# Antibody Fv design against a TIGR02450 family Trp-rich protein

The target was a TIGR02450 family Trp-rich protein from Nitrosomonadales, possibly a single domain of it.

Target sequence: MNSLKRVTSPKKLLMSKWTAVSPSHKEKHFIVTKLVMPALHNQVIEHIEVEAVHSKRSQSIPLQQLNDTTIWSQGWV

Starting antibody Fv: VH: EVQLQQSGPELVKPGASVKMSCKASGYTSTNYLMNWVKQSHGKSLEWIGRINPNSGKTFYNQKFKGKATLTVDKSSRTAHMELRSLTSADSALYFCVRLDLDLSKPSYYWGQGTTVTVSS VL: DILLTQSPAILSVSPGERVSFSCRASQSGNLVLHWYQQRTNGSPRLVIKYVNILLSGIPSRFSGSGSGTDFTLSINSVESEDIADYYCQQTHNNLLTFGGGTKLEIK

Computed backbone of the complex, before any changes:
Amino acid sequence: MNSLKRVTSPKKLLMSKWTAVSPSHKEKHFIVTKLVMPALHNQVIEHIEVEAVHSKRSQSIPLQQLNDTTIWSQGWV
Amino acid sequence: EVQLQQSGPELVKPGASVKMSCKASGYTSTNYLMNWVKQSHGKSLEWIGRINPNSGKTFYNQKFKGKATLTVDKSSRTAHMELRSLTSADSALYFCVRLDLDLSKPSYYWGQGTTVTVSS
Amino acid sequence: DILLTQSPAILSVSPGERVSFSCRASQSGNLVLHWYQQRTNGSPRLVIKYVNILLSGIPSRFSGSGSGTDFTLSINSVESEDIADYYCQQTHNNLLTFGGGTKLEIK
Repeated sequence: MNSLKRVTSPKKLLMSKWTAVSPSHKEKHFIVTKLVMPALHNQVIEHIEVEAVHSKRSQSIPLQQLNDTTIWSQGWV
Repeated sequence: EVQLQQSGPELVKPGASVKMSCKASGYTSTNYLMNWVKQSHGKSLEWIGRINPNSGKTFYNQKFKGKATLTVDKSSRTAHMELRSLTSADSALYFCVRLDLDLSKPSYYWGQGTTVTVSS
Repeated sequence: DILLTQSPAILSVSPGERVSFSCRASQSGNLVLHWYQQRTNGSPRLVIKYVNILLSGIPSRFSGSGSGTDFTLSINSVESEDIADYYCQQTHNNLLTFGGGTKLEIK
């Protein structure tokens, strides 16, 4: 598996599954539930919402953060 | 508001070891990673390694394996780096660099640096 | 290992000019790329995270862009307080590397 190709386009991220490498608050497994629409129509999407499976708590994070292997592992592991 | 305090400058002879410290003040998050970075000649930045203070798990730049050892004192929550078998090439400014793992606001906080001078 | 090449080593511009800093990665892919500013006798500070996210407290004249192997930090109207060394930094497979830096000078 080529670890350099985690994130290709924002729309392909919807419903994708992720695991926090260093979980807190018992929040280990996450799903991307939303693309955060920019305030101006011609701006690119820079943020997404991830929802913890355990707590249903959602957080807005930078889209590019999913490439950070110190924070995220792809899939539920 | 996170401030990292590093131990003071070290003047040492070749072949010795030094151990420096890094402690956060004002903020006590338990979900963070502590990195260490060497800056040579006021310019070149090299990542040395990283420690997870809760698990003790470390990752090292291969160049610094055998040179650097990263530890955390759990009782004082103070991070340490030991450099062994010092040579003039180890003379540099060494930073601790804290990565907070708050998913919505991850950030890197840098200490003021510890100067190591190795002189014969 | 991913190598980051910053060019040029020195950028010399007049006040008010637009300047762009180049960072090129040796491999393409989904890189985590950050930009730091380091003033003389200071510690590096993060100015752009994740290619294009400006940190709070950093002037809006700073911006970041790029994809693949080519990344750019831009200042759209340089001010004297911007005199510093600028570094890109990446994370891949739990390893971090820095570029060699670009010094910004004012003519």

The site combined strands, loops and a short helical stretch. In the starting design, heavy CDR-H3 lay against target Phe30, Gln59, Ile71 and Trp72, and CDR-H1 reached Ser22 and Ser24. The light chain mainly covered the target segment from Pro62 to Thr69.

All structures and binding effects described here were predicted, not measured. Numbering is sequential along each chain. Antibody residues are marked heavy or light, and the parent is the best design at the time.

## Heavy L99G and S104N

In CDR-H3, heavy Leu99 grazed target Thr70, and heavy Ser104 grazed Gln59, Ser60 and Ile61. The L99G/S104N mutant was predicted to bind about as well as the parent, which was kept. The pose changed, and neither new residue held a steady contact. The original side chains may have contributed little.

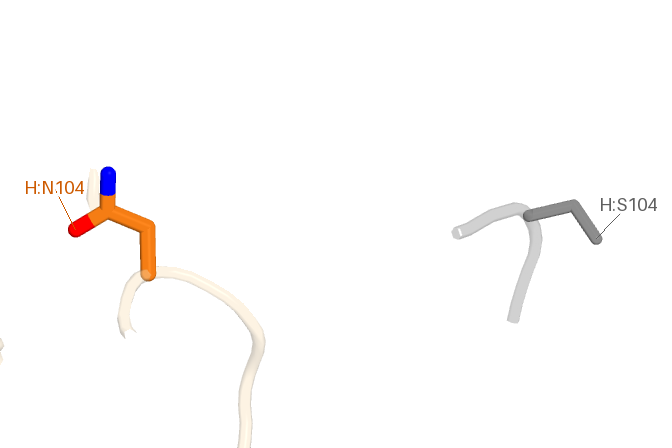
Heavy S104N with the old binder laid onto the new pose and no target residue near enough to draw; close-ups show old side chains in gray, new ones in orange and target residues in blue. These views use one predicted model apiece and draw its polar contacts as dashes; the description keeps to bonds found in a majority of the models.

## Heavy P53L

Heavy Pro53, in CDR-H2, had no steady target contact. P53L had a roughly neutral influence on predicted binding and was not adopted. The leucine also stayed clear of the target. Light Asn94 gained a hydrogen bond to target Thr69 while heavy Leu101 left Ile71, changes that may have offset each other.

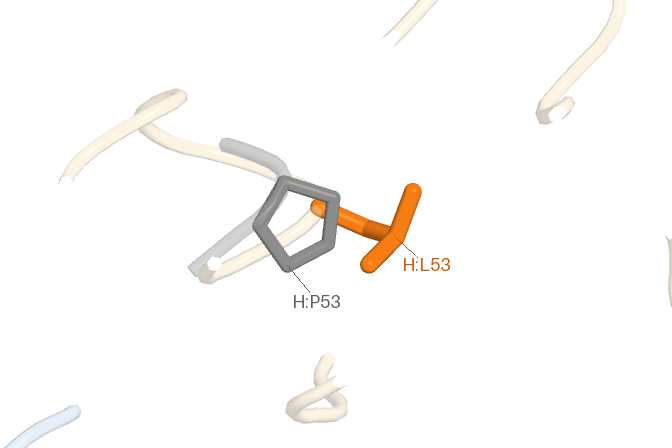
Heavy P53L, with no target residue close enough to draw.

## Light S28T and N94L

Light Ser28 (CDR-L1) brushed target Leu4, and light Asn94 (CDR-L3) hydrogen-bonded through its backbone to Thr69. According to the prediction, this variant bound much like the parent, which stayed. Light Thr28 made no steady contact. Light Leu94 packed against target Thr69 and Thr70 and kept the backbone bond, which probably explained the tolerance for a different side chain.

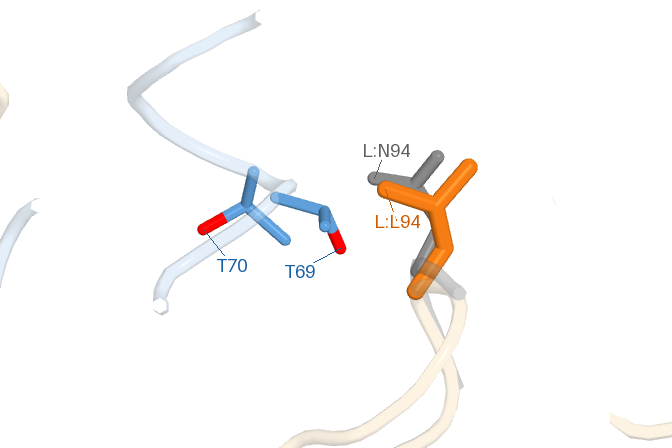
Light N94L with target Thr69 and Thr70.

## Heavy R50P, L103F, S104A and P106L

Heavy Leu103 rested against target Phe30, Gln59 and Trp72, with a backbone hydrogen bond to Gln65. Heavy Arg50, Ser104 and Pro106 only skimmed target Thr70, residues 59–61 and Gln65, respectively. The mutant was expected to bind less avidly than the parent and was dropped. It could not be placed reliably on the target. Phenylalanine may have crowded the interface, or adding and removing prolines may have distorted the backbone.

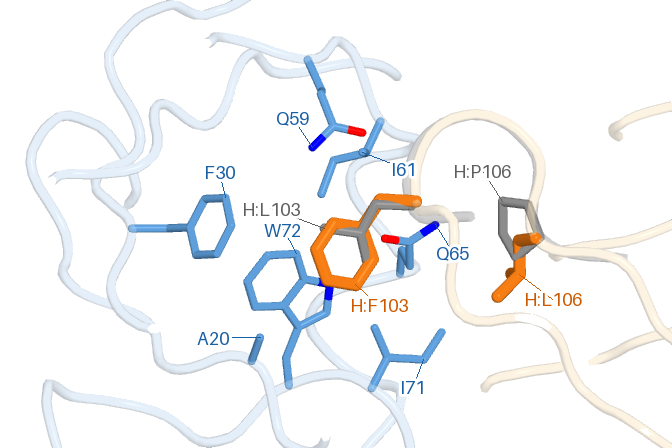
Heavy L103F and P106L with target residues including Phe30, Gln59, Gln65 and Trp72.

## Light V32H

Light Val32, in CDR-L1, packed against target Asn67 and Asp68. V32H disfavored binding in the prediction and was discarded. No trustworthy pose emerged, so the histidine's contacts were unknown. Its larger, polar ring may have fitted poorly in a space suited to valine.

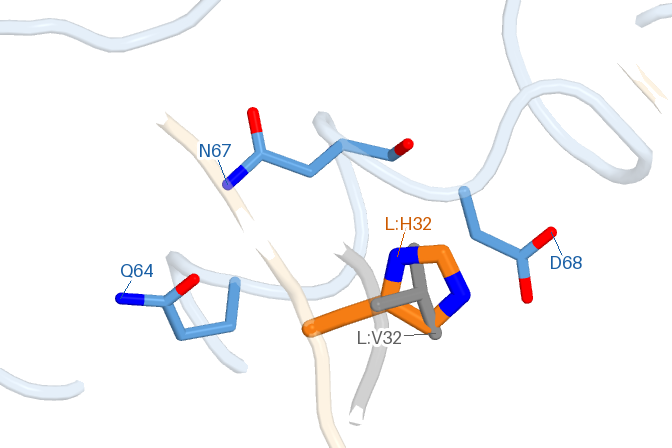
Light V32H with target Gln64, Asn67 and Asp68.

## Light L31K

Light Leu31, also in CDR-L1, made no steady contact. According to the prediction, the L31K variant bound better than the parent, and it became the new parent. The lysine packed against target Gln64. Light Asn52 gained a hydrogen bond to Glu46, and light Asn94 engaged Thr69 and the Thr70 backbone more closely, although light Tyr50 lost its bond to Asp68. A long side chain with a charged tip probably suited this polar surface better than leucine.

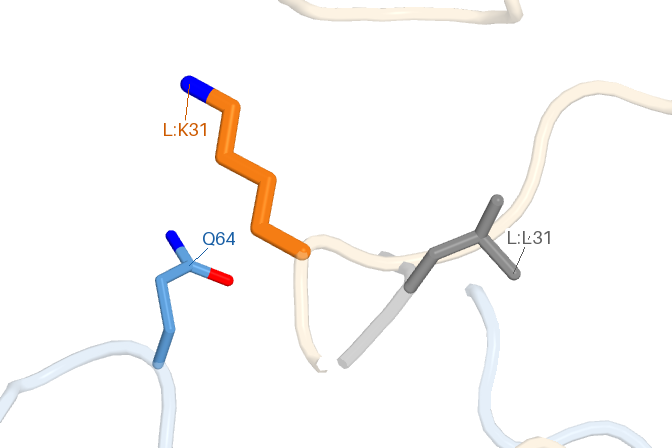
Light L31K with target Gln64, the old binder laid onto the new pose.

## Light G29W

Light Gly29 made only glancing contact with target Leu4. The G29W mutant was expected to bind less avidly than the parent and was set aside. Despite its size, tryptophan made no more of Leu4, while light Asn94 lost its packing on Thr69 and its bond to the Thr70 backbone. CDR-L1 may have needed glycine's small size or flexibility.

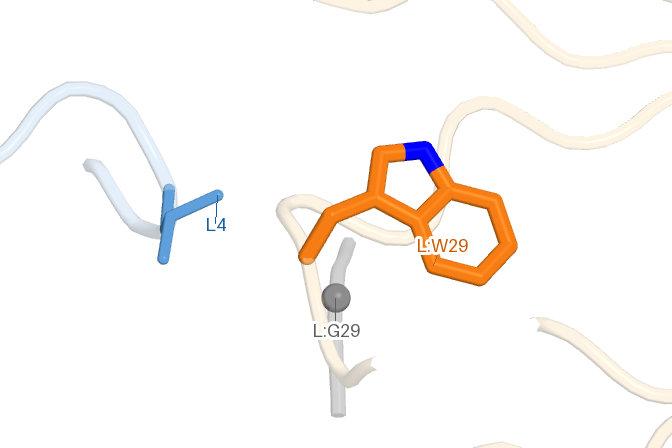
Light G29W with target Leu4.

## Heavy S104G and light N30E

Heavy Ser104 skimmed target residues 59–61, and light Asn30 lay against Asn67. Together the mutations disfavored predicted binding, and the parent stayed. Both replacements kept similar contacts, and heavy Pro106 settled against target Gln65 and Ile71. However, hydrogen bonds from the heavy Leu103 backbone to Gln65 and from light Asn94 to the Thr70 backbone disappeared. Those losses may have mattered, but neither mutation could be singled out.

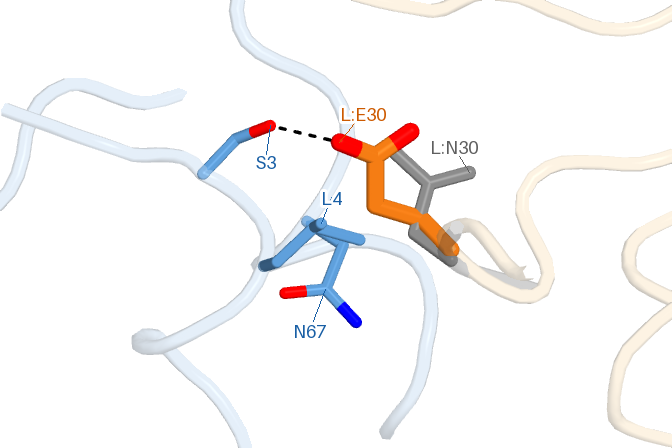
Light N30E with target Ser3, Leu4 and Asn67.

## Heavy S55L and light N93D

Heavy Ser55 (CDR-H2) had no steady contact, and light Asn93 (CDR-L3) brushed target Thr69. According to the prediction, this variant bound better than the parent, and both mutations were carried forward. Heavy Leu55 just reached target Val21 and Ser22, and light Asp93 grazed Ser3 and Thr69. Heavy Asn31 gained hydrogen bonds to Ser22 and Ser24, while heavy Leu101 left Ile71. With so little direct contact, the benefit may have come from better seating against the serine-bearing loop.

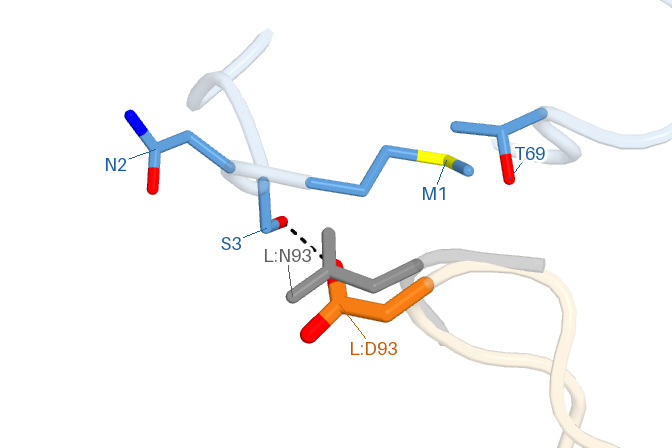
Light N93D with target Met1, Asn2, Ser3 and Thr69.

## Heavy K57R and S104Q

Heavy Lys57, in CDR-H2, had no steady contact, and heavy Ser104 grazed target Gln59 and Ser60. The K57R/S104Q mutant was expected to bind less avidly than the parent and was not kept. The contacts were essentially unchanged and did not explain the result.

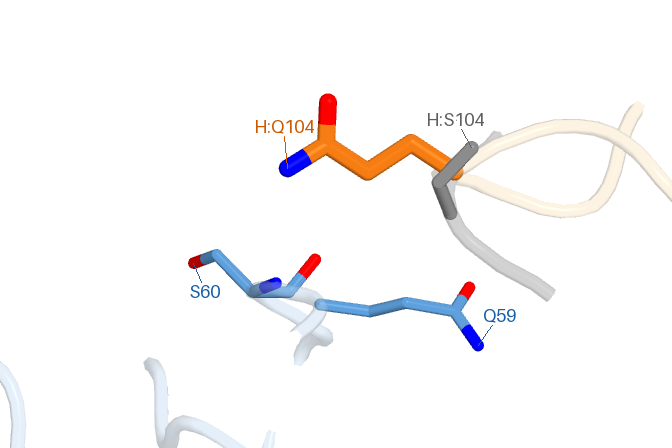
Heavy S104Q with target Gln59 and Ser60.

## Heavy L99R and P106D, light N30G and N52T

In this parent, heavy Leu99 packed against target Ile71, and heavy Pro106 brushed Gln65. Light Asn30 grazed Asn67, and light Asn52 (CDR-L2) hydrogen-bonded to Glu46. The combination favored binding in the prediction and became the parent.

Heavy Arg99 formed a salt bridge with target Asp68 while still packing on Ile71, and heavy Asp106 hydrogen-bonded to Gln65. Light Thr52 preserved the Glu46 bond, and light Gly30 made no steady contact. Heavy Leu55 also settled onto Ser22, and light Ile53 onto Glu46. The new polar pairings plausibly helped, with arginine supplying both a charge and a greasy stem, but no mutation was tested alone.

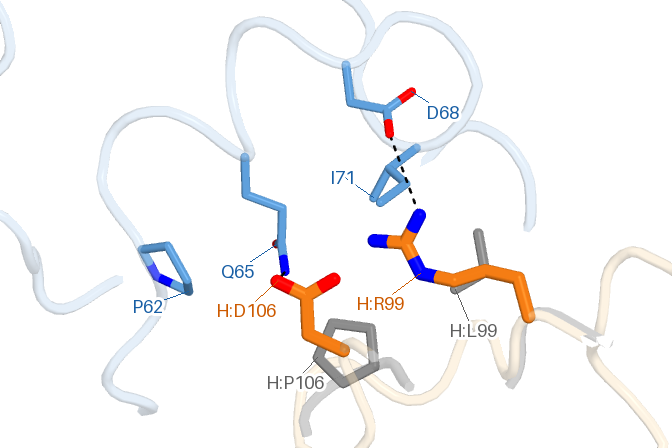
Heavy L99R and P106D with target Pro62, Gln65, Asp68 and Ile71.

## Light V32S

Light Val32 still sat against target Asn67 and Asp68. According to the prediction, the V32S variant bound far worse than the parent, and it was dropped. Serine scarcely reached either residue, and light Ile53 lost its packing on Glu46. Together with V32H, this suggested a need for a compact nonpolar side chain, even though the target neighbors were polar.

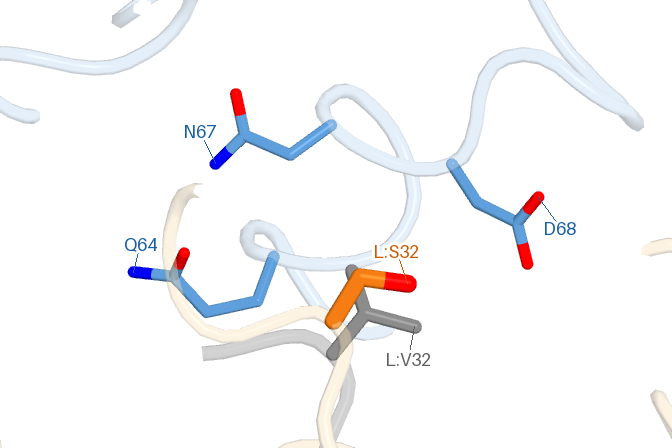
Light V32S with target Gln64, Asn67 and Asp68.

## Heavy L103I, light Y50H, T52S and D93S

Heavy Leu103 lay against target Phe30, Gln59 and Trp72, and light Tyr50 (CDR-L2) against Pro62, Gln64 and Gln65. Light Thr52 bonded to Glu46, and light Asp93 grazed Ser3 and Thr69. The mutant was expected to bind far less avidly than the parent and was discarded.

Most contacts survived. Heavy Ile103 even added packing on target Ile61 and a backbone bond to Gln65, and heavy Arg99 bonded to Thr70. Light Ser93 no longer reached Ser3, and light Ile53 left His47. These small losses did not account for so large a drop.

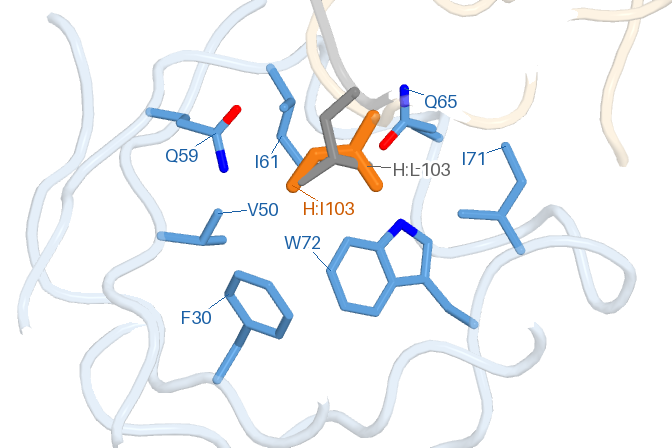
Heavy L103I with target residues including Phe30, Gln59, Ile61 and Trp72.

## Heavy N31L, R99S and L103Q, light K31R

Heavy Asn31 hydrogen-bonded along target Ser22, Pro23 and Ser24. Heavy Arg99 held Asp68 and Ile71, heavy Leu103 covered Phe30, Gln59 and Trp72, and light Lys31 rested on Gln64. These mutations strongly disfavored predicted binding, and the parent stayed.

Heavy Leu31 merely packed on target Ser24, heavy Ser99 had no steady contact, and heavy Gln103 only grazed Gln59. Light Arg31 stayed on Gln64, but heavy Asp106 lost its Gln65 bond. Removing hydrogen bonds, the salt bridge and hydrophobic packing together was the likely cause.

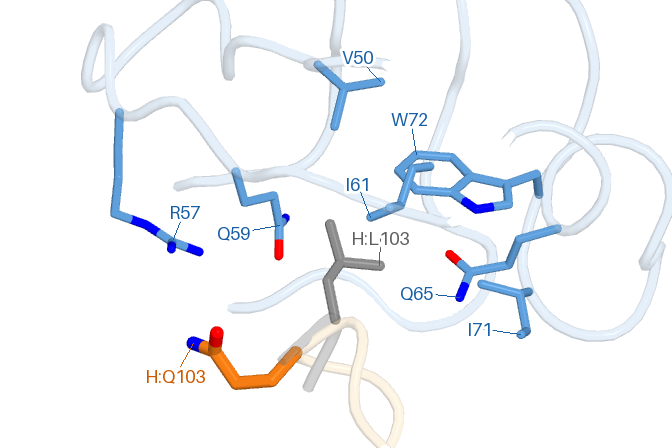
Heavy L103Q with target residues including Gln59, Ile61 and Trp72.

## Heavy N52D and light Y50L

Heavy Asn52 (CDR-H2) hydrogen-bonded to target Ser22, and light Tyr50 covered Pro62, Gln64 and Gln65. According to the prediction, this variant bound worse than the parent, and it was not adopted. Both replacements kept those partners, and heavy Arg99 gained a bond to Thr70. However, heavy Asn31 shifted its packing from Ser22 to Ser24 and lost its Ser24 bond, while light Ile53 left Glu46. Either the added charge or the missing aromatic ring may have loosened the fit.

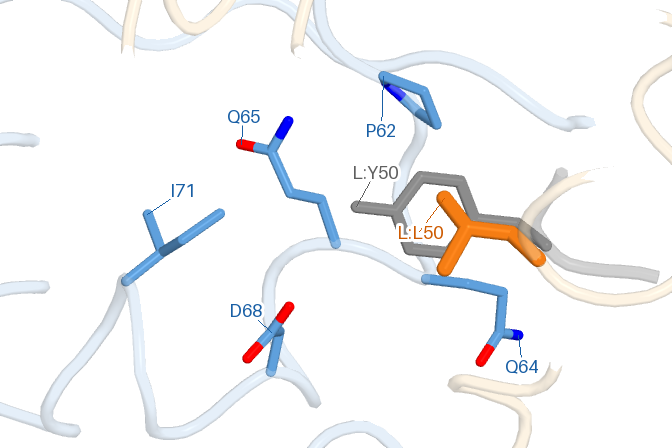
Light Y50L with target residues including Pro62, Gln64 and Gln65.

## Heavy L55D and D106N

Heavy Leu55 packed against target Ser22, and heavy Asp106 hydrogen-bonded to Gln65. The mutant was expected to bind less avidly than the parent and was set aside. Heavy Asp55 made no steady contact, heavy Asn106 only brushed Gln65 and Ile71, and heavy Asn31 lost part of its hold on Ser22. These losses apparently outweighed a new bond from heavy Arg99 to Thr70.

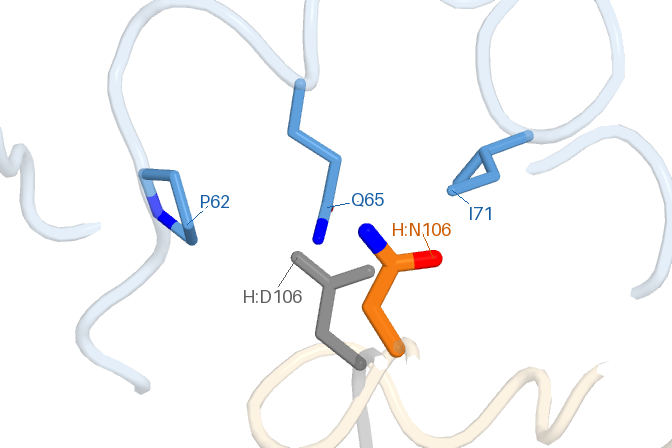
Heavy D106N with target Pro62, Gln65 and Ile71.

## Heavy D102E and light D93E

Heavy Asp102, in CDR-H3, had no steady contact, and light Asp93 grazed target Ser3 and Thr69. The pair had a roughly neutral influence on predicted binding, so the parent was kept. Light Glu93 behaved like the aspartate, while the longer heavy Glu102 packed against and hydrogen-bonded to target His25. That contact may have been too peripheral to help.

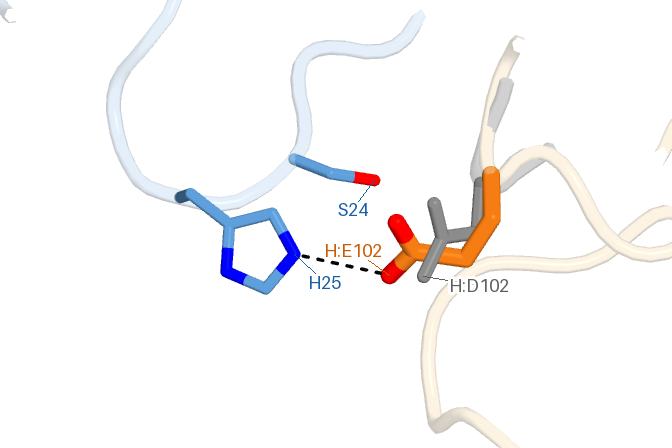
Heavy D102E with target Ser24 and His25.

## Final design

The best design carried heavy S55L, L99R and P106D with light N30G, L31K, N52T and N93D. It was predicted to bind far better than the starting Fv, with a confidently modelled interface.

Final sequence: VH: EVQLQQSGPELVKPGASVKMSCKASGYTSTNYLMNWVKQSHGKSLEWIGRINPNLGKTFYNQKFKGKATLTVDKSSRTAHMELRSLTSADSALYFCVRRDLDLSKDSYYWGQGTTVTVSS VL: DILLTQSPAILSVSPGERVSFSCRASQSGGKVLHWYQQRTNGSPRLVIKYVTILLSGIPSRFSGSGSGTDFTLSINSVESEDIADYYCQQTHDNLLTFGGGTKLEIK

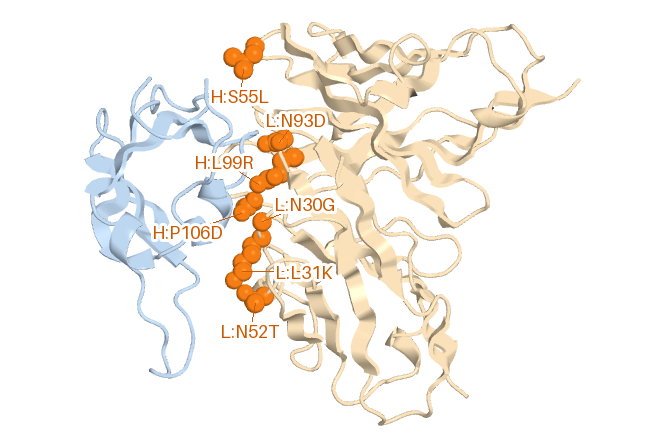
The final complex, with the target in pale blue, the binder in pale orange and side chains that differ from the start as orange spheres.

## What the predictions favored

The clearest preferences came from single mutations. The predictions favored compact, nonpolar valine at light 32 against target Asn67 and Asp68, long, charged lysine at light 31 beside Gln64, and glycine over tryptophan at light 29.

Other preferences were inferred from combined mutations. In CDR-H3, the favored arrangement was a long cationic side chain at heavy 99 for target Asp68 and Ile71, leucine at heavy 103 against Phe30 and Trp72, and aspartate at heavy 106 for Gln65. The Ser22–Ser24 loop suited neutral hydrogen-bonding side chains at heavy 31 and 52, with leucine at heavy 55. In CDR-L2, tyrosine at light 50 covered target Pro62, Gln64 and Gln65, while a small polar residue at light 52 and isoleucine at light 53 met Glu46. Light 94 held Thr69 through its backbone and tolerated leucine.

The predictions argued against larger or smaller polar replacements for light Val32, bulk at light 29, and combinations that stripped the CDR-H3 contacts or put aspartate at heavy 52 or 55. An extra contact at the rim, such as that to target His25, brought no clear predicted gain.